# Mutations in a minibinder against an Acinetobacter GCN5-related N-acetyltransferase

The starting design is an 86-residue minibinder that lies against a GCN5-related N-acetyltransferase from Acinetobacter, using its first helix, third helix and C-terminal tail. All structures and binding effects described here are computed, not measured in a laboratory.

Target sequence: MRLYYEPLTVEHADLIYSYTLDDDLYRFIPDVKYPEREGLRQRFRQLAKGSGTLEEVWVNWVVFDDTSQQQPIGTLQATIFPHKQTAYVGYIIFKDFWNKGYATQALKWLETYLNQQYAIYNIEAYVDQNNHASKRVLEKCYFKYSACDGSDAVFSKNHLNRLDHDY

Starting design: MLEQVREQLFEAARALMDTGEPVEVVLDGETVTLPPDGAEILARYVEAYAADPDADEDFVAQMRRVLKNLRRKAQGEPSNPYYAQA

Co-folded model of the target and the binder:
């Protein structure tokens, strides 16, 4: 299954709003749903505008099932600190599309994007200790548990330590 | 009544996540001005809600995760609040 990635825009809020109303999306993440579409539109406007500093770069996408190219399945993000040579990644897959390998595929795409577009090879993700599904996604992408931050597990991956290519 | 308090807490949390300026919100039926680093003010209202024996424990856990992210933001490090979710 091939996925399609669109840079996030304000108009995407209209497209995906109904999927964001599912309470199960928020069980393990530090976010709250928007009870009105305009709120999500303003959030997406802020995300598209960026952090306001070159020291912290935001990149965001809406992810689509490439078969139809019209079915949104989730969102994908990275927060990039160029001076630290590090990015923090996150994703949300809408509930109807869980358990289909979409998160794993999207995260692999994002790793390649960060490597190629930003020369970022140190990548981190924070995940709730009890979010076992997301831990499996990170493990499938060869992230390793590296630390604990309260209720969060920190997983990290650094491509620069790879000395061989897939043989 | 507790449902209205939950909605007010949700709205206050969204306001703090979405802006870097002082914001006016309703908390416990009163208009409160939250500074951009107002996570600790919001935390007091969350913990007051949590003390009610009828409080929704899943909601409290969610709000505590949101407060953690807001505290990171208040340290002068704007962050994209999404975490990994499958």
């Amino acid at each position: 299954m091939r996925l399609y990635y669109e840079p996030l825009t304000v108009e995407h809020a209209d497209l995906i709003y109904s999927y964001t109303l599912d309470d199960d999306l928020y069980r393990f993440i530090p976010d709250v749903k928007y009870p009105e579409r305009e709120g999500l539109r303003q959030r997406f406007r802020q995300l598209a505008k960026g952090s306001g500093t070159l020291e912290e770069v935001w990149v965001n996408w809406v992810v689509f099932d490439d078969t139809s190219q019209q079915q949104p399945i989730g969102t994908l993000q990275a927060t990039i600190f160029p001076h630290k040579q590090t990015a923090y990644v996150g994703y949300i897959i809408f509930k109807d599309f869980w358990n289909k390998g979409y998160a794993t595929q999207a995260l692999k795409w994002l790793e390649t994007y960060l490597n190629q577009q930003y020369a970022i090879y140190n990548i981190e993700a924070y995940v709730d200790q009890n979010n076992h599904a997301s831990k499996r996604v990170l493990e499938k992408c060869y992230f390793k548990y590296s630390a604990c931050d309260g209720s969060d597990a920190v997983f990290s991956k650094n491509h620069l330590n790879r000395l061989d290519h897939d043989y | 009544m507790l449902e209205q308090v939950r909605e007010q807490l949700f709205e206050a949390a969204r306001a703090l996540m979405d802006t870097g300026e002082p914001v006016e919100v309703v908390l416990d039926g009163e208009t409160v001005t939250l500074p951009p680093d107002g996570a600790e003010i919001l935390a007091r209202y969350v913990e007051a809600y949590a003390a009610d024996p009828d409080a929704d424990e899943d909601f409290v856990a969610q709000m505590r995760r949101v407060l953690k992210n807001l505290r990171r933001k208040a340290q002068g490090e704007p962050s994209n609040p999404y975490y990994a979710q499958a």

On helix 1, Phe10, Arg14 and Asp18 meet the target loop around Val32 and Tyr34. On helix 3, Val66 and Asn69 cover target Pro30, while Arg65, Lys68 and Arg72 form salt bridges to an acidic patch of target Asp128, Asp149 and Asp152. In the tail, Tyr83 lies against target Ile29, Pro30 and Tyr126, and the last three residues make backbone hydrogen bonds to target Ser134.

## Round 1: Val66Lys/Lys68Thr/Tyr82His/Tyr83Ser

Against the starting design, these mutations sharply lower predicted affinity. No reliable pose emerges, so explanations rest on the old contacts. Serine is too small to replace the Tyr83 ring against target Ile29 and Pro30, and threonine cannot keep the Lys68 salt bridge to target Asp152. Either loss may contribute.

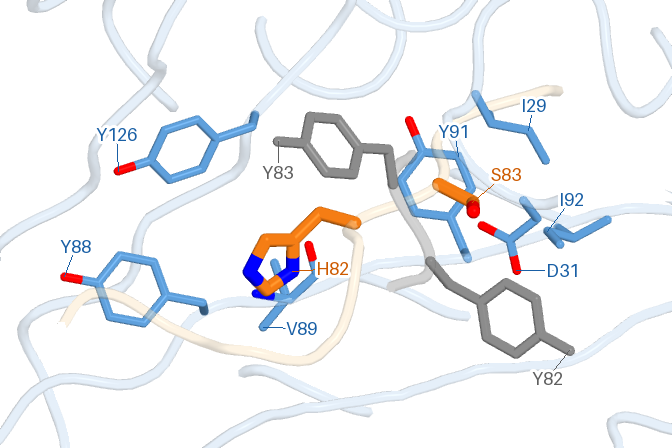
Tyr83Ser and Tyr82His, with old side chains in gray, new ones in orange and target residues, including Ile29, Ile92 and Tyr126, in blue. In every panel, a dashed line is a polar contact in that particular model; the text counts only contacts that most of the models share.

## Round 2: Arg65Gln/Lys68His

Per the model, this pair greatly weakens binding and leaves the binder's placement uncertain. Arg65 originally pairs with target Asp128, and Lys68 with target Asp152. Glutamine is neutral and histidine mostly so, suggesting that helix 3 needs positive charge opposite these carboxylates.

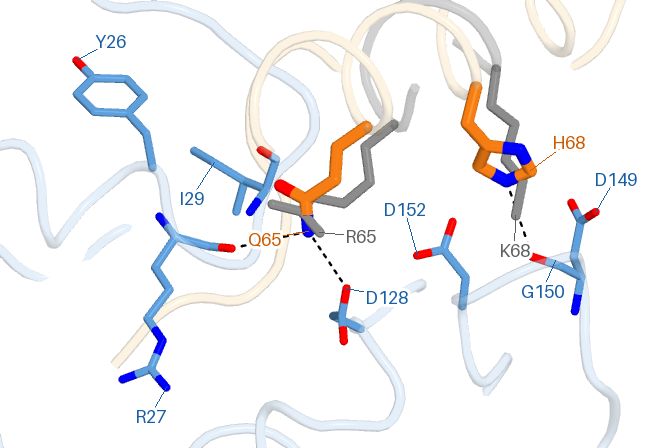
Arg65Gln and Lys68His with target Arg27, Asp128, Asp149 and Asp152.

## Round 3: Arg14Leu/Arg65Phe/Pro78Arg/Asn80Lys

This variant is predicted to be strongly affinity-lowering, and its bound structure is unresolved. Leucine and phenylalanine side chains cannot supply the hydrogen bonds that Arg14 and Arg65 make to the target backbone at Lys33 and Arg27. That is a plausible cost, although Asn80, a hydrogen-bond partner of target Asn60 and Gln77, also changes.

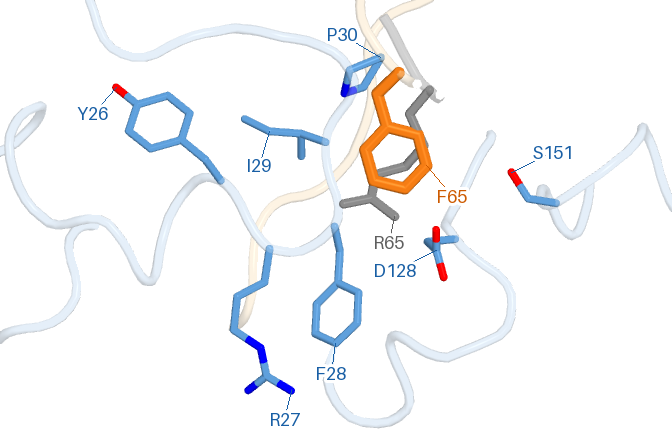
Arg65Phe with target Arg27, Phe28, Pro30 and Asp128.

## Round 4: Glu7Gly/Gln62Arg/Ser79Arg/Tyr82Ile

The predicted call is reduced binding, without a dependable pose. Glu7 has no lasting target contact, but glycine may destabilize helix 1. Isoleucine also removes the ring that Tyr82 rests on target Gln77 and Ile92. The cause cannot be assigned to one mutation.

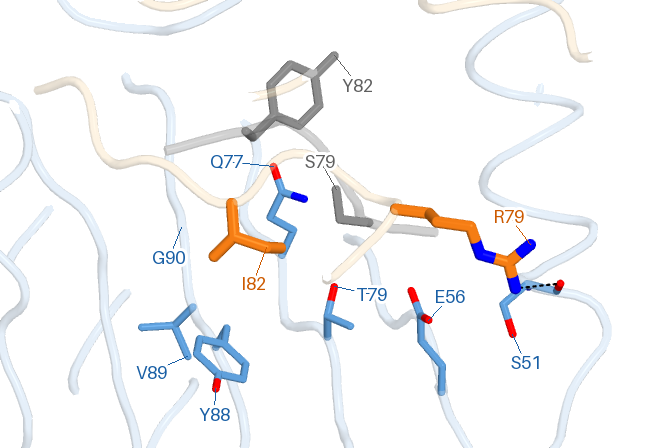
Tyr82Ile and Ser79Arg with target Glu56, Gln77 and Tyr88.

## Round 5: Ser79Arg/Ala84Ser

This pair keeps predicted affinity near that of the best design so far, still the starting design. Binder residue 79 only grazes target Glu56 as either serine or arginine. Ser84 retains alanine's contact with target Tyr91 and backbone hydrogen bond to Asn131, though not the one to Ser134. Another small side chain appears acceptable here.

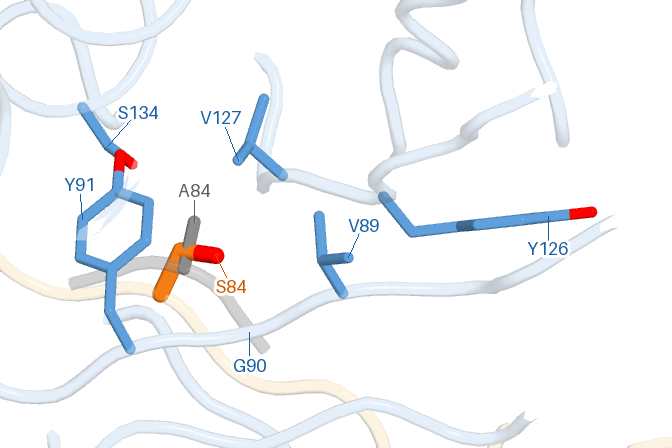
Ala84Ser with target Tyr91, Tyr126 and Ser134.

## Round 6: Arg14Glu/Asn80Ala/Ala84Pro/Ala86Asp

According to the model, these mutations cause a large drop in affinity, with no trustworthy complex. Glu14 reverses the charge of a residue that lay along target Val32, Tyr34 and Pro35. Ala80 lacks asparagine's hydrogen-bonding group, and Pro84 may distort the backbone that meets target Asn131 and Ser134.

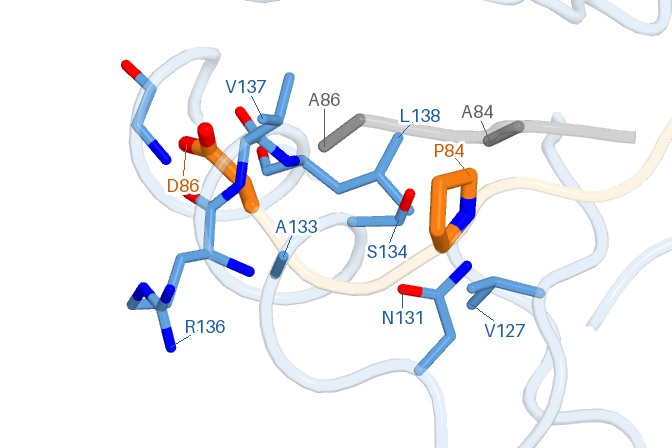
Ala84Pro and Ala86Asp, laid onto the earlier design's pose, with target Asn131, Ser134 and Val137.

## Round 7: Phe10Tyr/Tyr82Val

The variant is modelled as affinity-preserving. Tyr10 rests on target Val32 just as phenylalanine does. Val82 keeps target Gln77 and exchanges Ile92 for Tyr88, Val89 and Gly90, so an aromatic ring seems dispensable at position 82 in this arrangement of the tail.

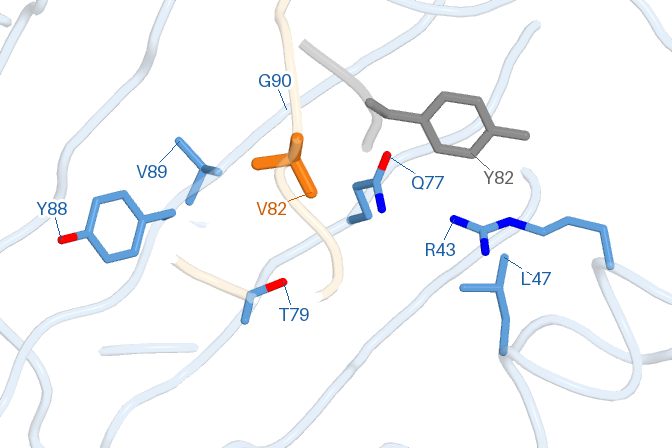
Tyr82Val with target Gln77, Tyr88, Val89 and Gly90.

## Round 8: Arg14Val/Gln62Lys/Arg65Ile/Tyr82Leu

The prediction here is weaker binding, and the pose is uncertain. Both arginines give way to branched hydrocarbons, which can neither hydrogen-bond to the target loop nor pair with target Asp128. This echoes round 3, although the accompanying mutations may also matter.

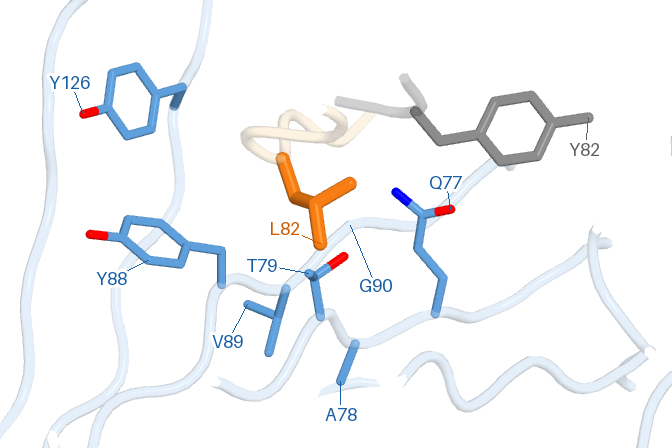
Tyr82Leu, laid onto the earlier design's pose, with target Gln77, Tyr88 and Tyr126.

## Round 9: Arg14Met/Arg72Tyr/Ser79Leu/Ala86Arg

Relative to the best design so far, this set lowers predicted affinity. The new contacts cannot be read reliably. Tyrosine cannot reproduce the Arg72 salt bridges to target Asp149 and Asp152, nor methionine the Arg14 hydrogen bond to target Lys33, so lost polar contacts are a plausible cause.

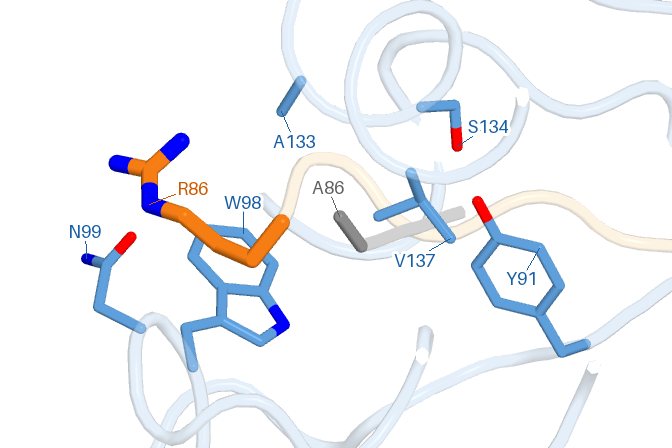
Ala86Arg with target Tyr91, Trp98, Asn99 and Ser134.

## Round 10: Gln62Arg/Gln85Met

Per the model, this pair leaves affinity about the same. Arg62 trades a hydrogen bond to the backbone of target Asp31 for contact with Tyr26. Met85 leaves target Tyr91, Ile92, Ile93 and Ser134 for Phe28 and Trp98, aromatic partners that suit methionine. New packing may offset the lost hydrogen bonds.

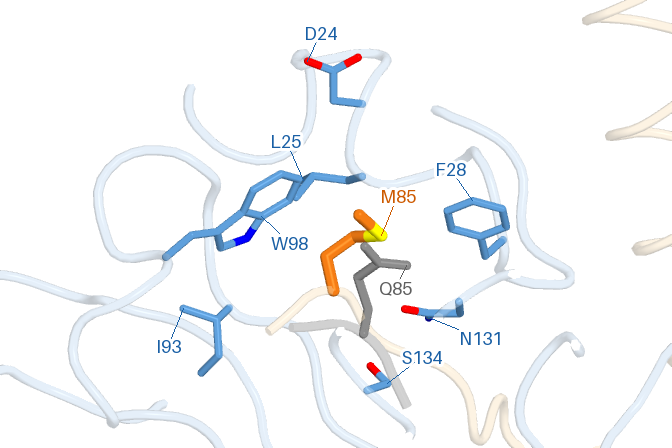
Gln85Met with target Phe28, Ile93 and Trp98.

## Round 11: Glu7Leu/Tyr83Phe

This variant is computed to be affinity-preserving. Binder residue 7 has no persistent target contact before or after. Phe83 stays against target Ile29 and Pro30 but loses Tyr126, Val127 and the hydrogen bond to Asp152, suggesting that the tyrosine hydroxyl adds little here.

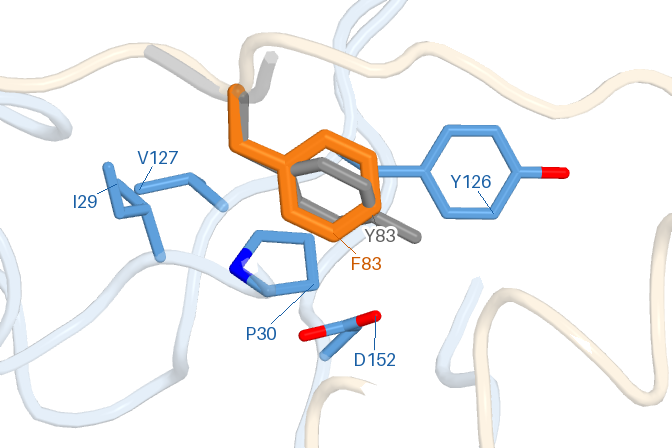
Tyr83Phe with target Ile29, Pro30, Tyr126 and Asp152.

## Round 12: Arg14Glu/Tyr83Ala

The predicted call is a loss of affinity, with no well-defined placement. Unlike phenylalanine, alanine leaves no ring to cover target Ile29 and Pro30. Glutamate also cannot donate the Arg14 hydrogen bond to target Lys33, so either mutation, or both, could be responsible.

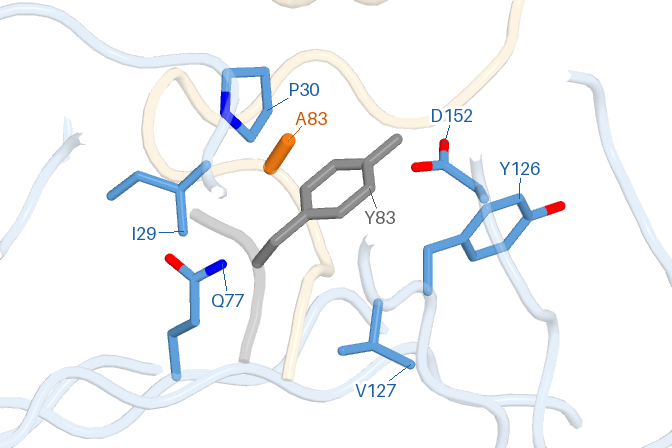
Tyr83Ala, laid onto the earlier design's pose, with target Ile29, Pro30 and Tyr126.

## Round 13: Pro81Val/Tyr82Lys

With the starting design still the baseline, this pair holds predicted affinity about level. Binder residue 81 moves from target Arg43 to Tyr88. Lys82 keeps target Gln77 and loses Ile92, but gains a salt bridge to Asp31 that may compensate.

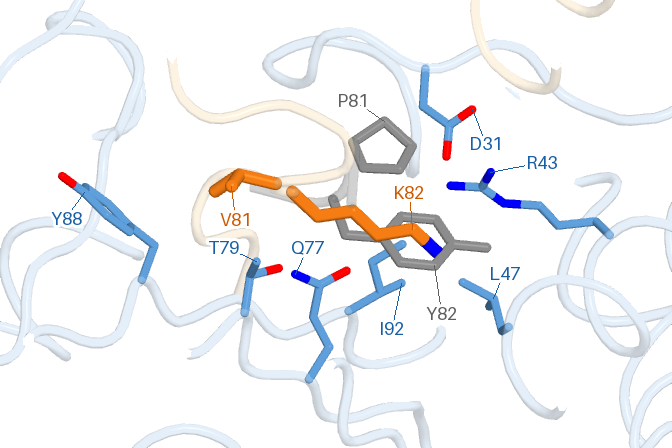
Tyr82Lys and Pro81Val with target Asp31, Gln77 and Tyr88.

## Round 14: Ala61Pro/Tyr83Leu

The model indicates that this pair boosts affinity, and both mutations are carried forward in the best design so far. Leu83 leaves the tyrosine's site on target Ile29 and Pro30 for one lined by Gly90, Tyr91, Ala125, Val127, Ser134 and Leu138. Its backbone hydrogen-bonds to target Tyr126 and Asn131.

Leucine appears to fit a largely nonpolar pocket that neither aromatic residue occupies in the same way. Binder residue 61 makes no stable target contact, so Leu83 is the likelier contributor, but an effect of proline on helix 3 is not excluded.

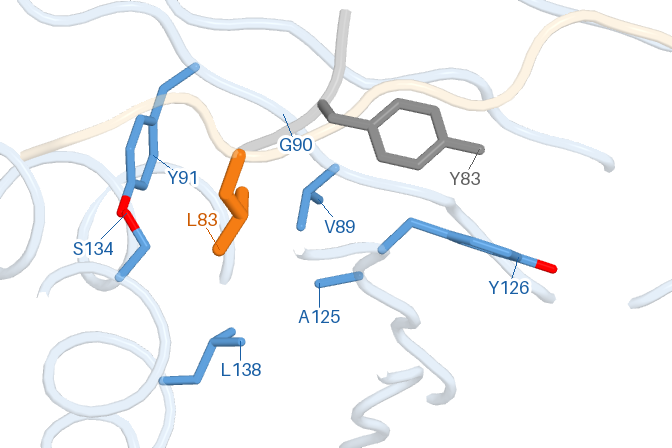
Tyr83Leu with target Gly90, Tyr91, Ala125 and Leu138.

## Round 15: Val66Leu/Pro81Leu

This variant is predicted to be affinity-lowering against the round 14 design. Leu66 keeps valine's partners, target Pro30 and Asp31. Pro81, which now lies on target Gln77, Thr79, Tyr88 and Val89, becomes a leucine touching only Tyr88 and Tyr126. Binder Gln62 and Asn80 lose hydrogen bonds to the target, so the added bulk may displace neighboring residues.

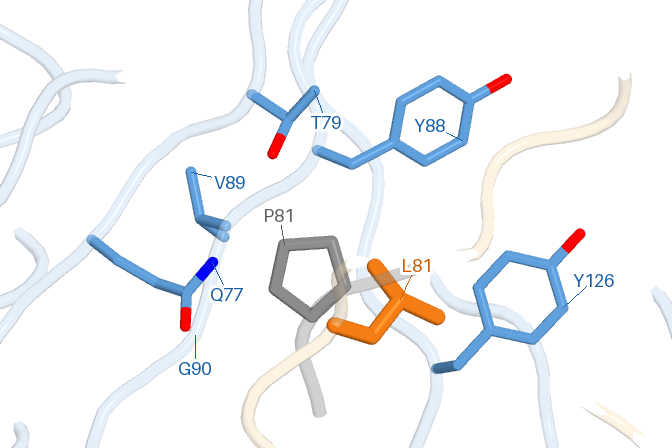
Pro81Leu with target Gln77, Thr79, Tyr88 and Tyr126.

## Round 16: Phe10Glu/Val66Leu/Pro81Arg/Leu83Pro

The prediction for this set is reduced binding. Pro83 only skims leucine's pocket and loses the backbone hydrogen bonds to target Tyr126 and Asn131, consistent with its rigid ring and missing amide hydrogen. Arg81 leaves the target strands for a salt bridge with Asp31, close to the like-charged target Arg43, and Glu10 scarcely reaches target Val32. Loss of tail packing is a likely explanation.

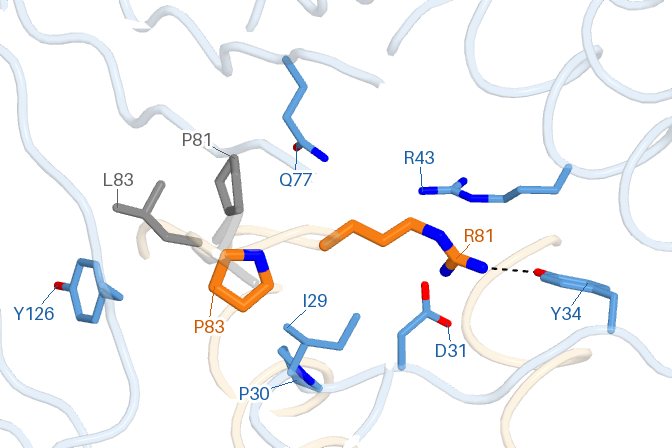
Leu83Pro and Pro81Arg with target Ile29, Asp31, Arg43 and Tyr126.

## Round 17: Glu7Arg/Phe10Glu/Asn80Leu/Pro81Leu

Compared with the best design so far, these mutations greatly raise predicted affinity, and all four are carried forward. Arg7 forms a salt bridge to target Asp23 where glutamate had no partner, though it also nears target Lys33. Glu10 keeps the contact with target Val32 but sits near the like-charged Asp23. Binder Asp58 gains a salt bridge to target Arg27.

Leu80 stays against target Tyr126 without asparagine's hydrogen bond, and Leu81 retains proline's strand contacts while adding target Ala78. Pro81Leu and Phe10Glu each appear in an earlier losing variant, both times with Val66Leu, so their value may depend on context. Better tail packing and new charge pairs plausibly share the gain.

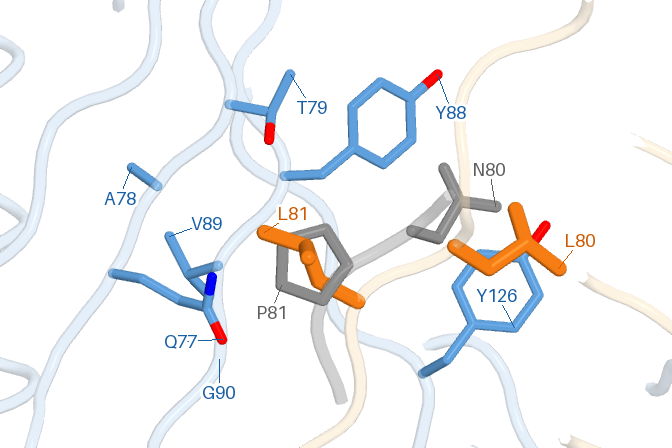
Pro81Leu and Asn80Leu with target Gln77, Ala78, Tyr88 and Tyr126.

## Round 18: Leu81Pro/Leu83Tyr

Per the model, restoring these two starting residues sharply lowers affinity relative to the round 17 design. Pro81 merely brushes target Gln77. Tyr83 touches target Tyr126 and Val127 but gives up leucine's pocket and backbone hydrogen bonds. Binder Arg7 also loses its salt bridge, suggesting that the two leucines together help position the whole binder.

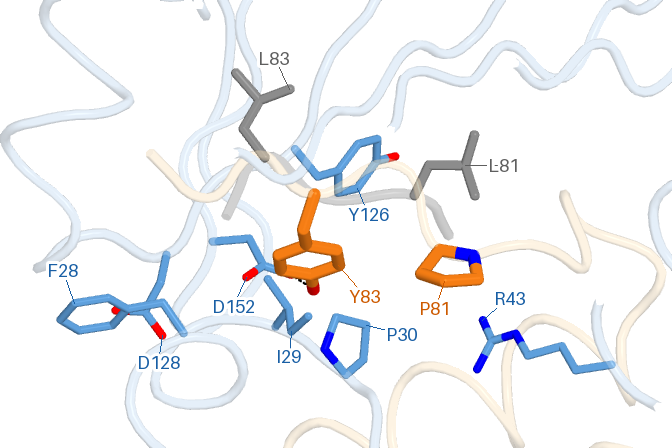
Leu83Tyr and Leu81Pro with target Ile29, Pro30, Arg43 and Tyr126.

## Final design: Glu7Arg/Phe10Glu/Ala61Pro/Asn80Leu/Pro81Leu/Tyr83Leu

The round 17 design is the best overall. It is predicted to bind far better than the start, and its interface is modelled with confidence.

Final sequence: MLEQVRRQLEEAARALMDTGEPVEVVLDGETVTLPPDGAEILARYVEAYAADPDADEDFVPQMRRVLKNLRRKAQGEPSLLYLAQA

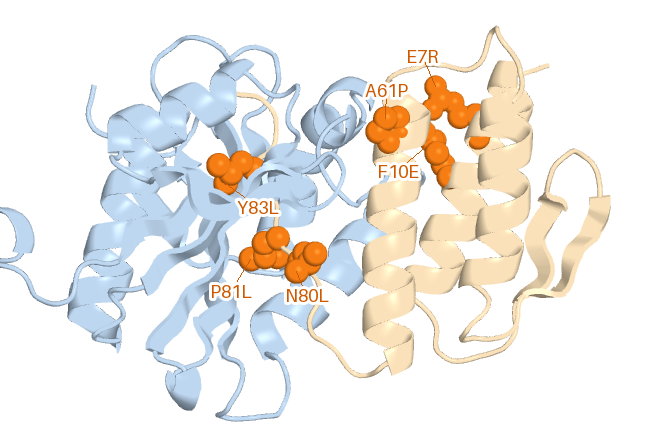
The final complex, with the target in pale blue, the binder in pale orange and side chains that differ from the start as orange spheres.

## What the predictions favor

The predictions favor a tail anchored by aliphatic side chains: leucine at 83 among target Gly90, Tyr91, Ala125 and Leu138, and leucine at 81 on the target strands around Gln77 and Tyr88, accompanied by Leu80 on target Tyr126. The backbone of binder residues 83 and 84 hydrogen-bonds to that of target Tyr126 and Tyr91. Binder Tyr82 now occupies the former Tyr83 site, so its early tolerance of substitution may no longer hold.

On the helices, they favor positive side chains facing target carboxylates: Arg7 at Asp23, Arg14 at Asp31, Arg65 at Asp128, and Lys68 at Asp149 and Asp152.

Changes to avoid are replacing binder Arg14, Arg65 or Lys68, enlarging Val66, and placing serine, alanine or proline at 83. Every variant with such a change has lower predicted affinity, although each carries other mutations, so the role of any single position remains an inference.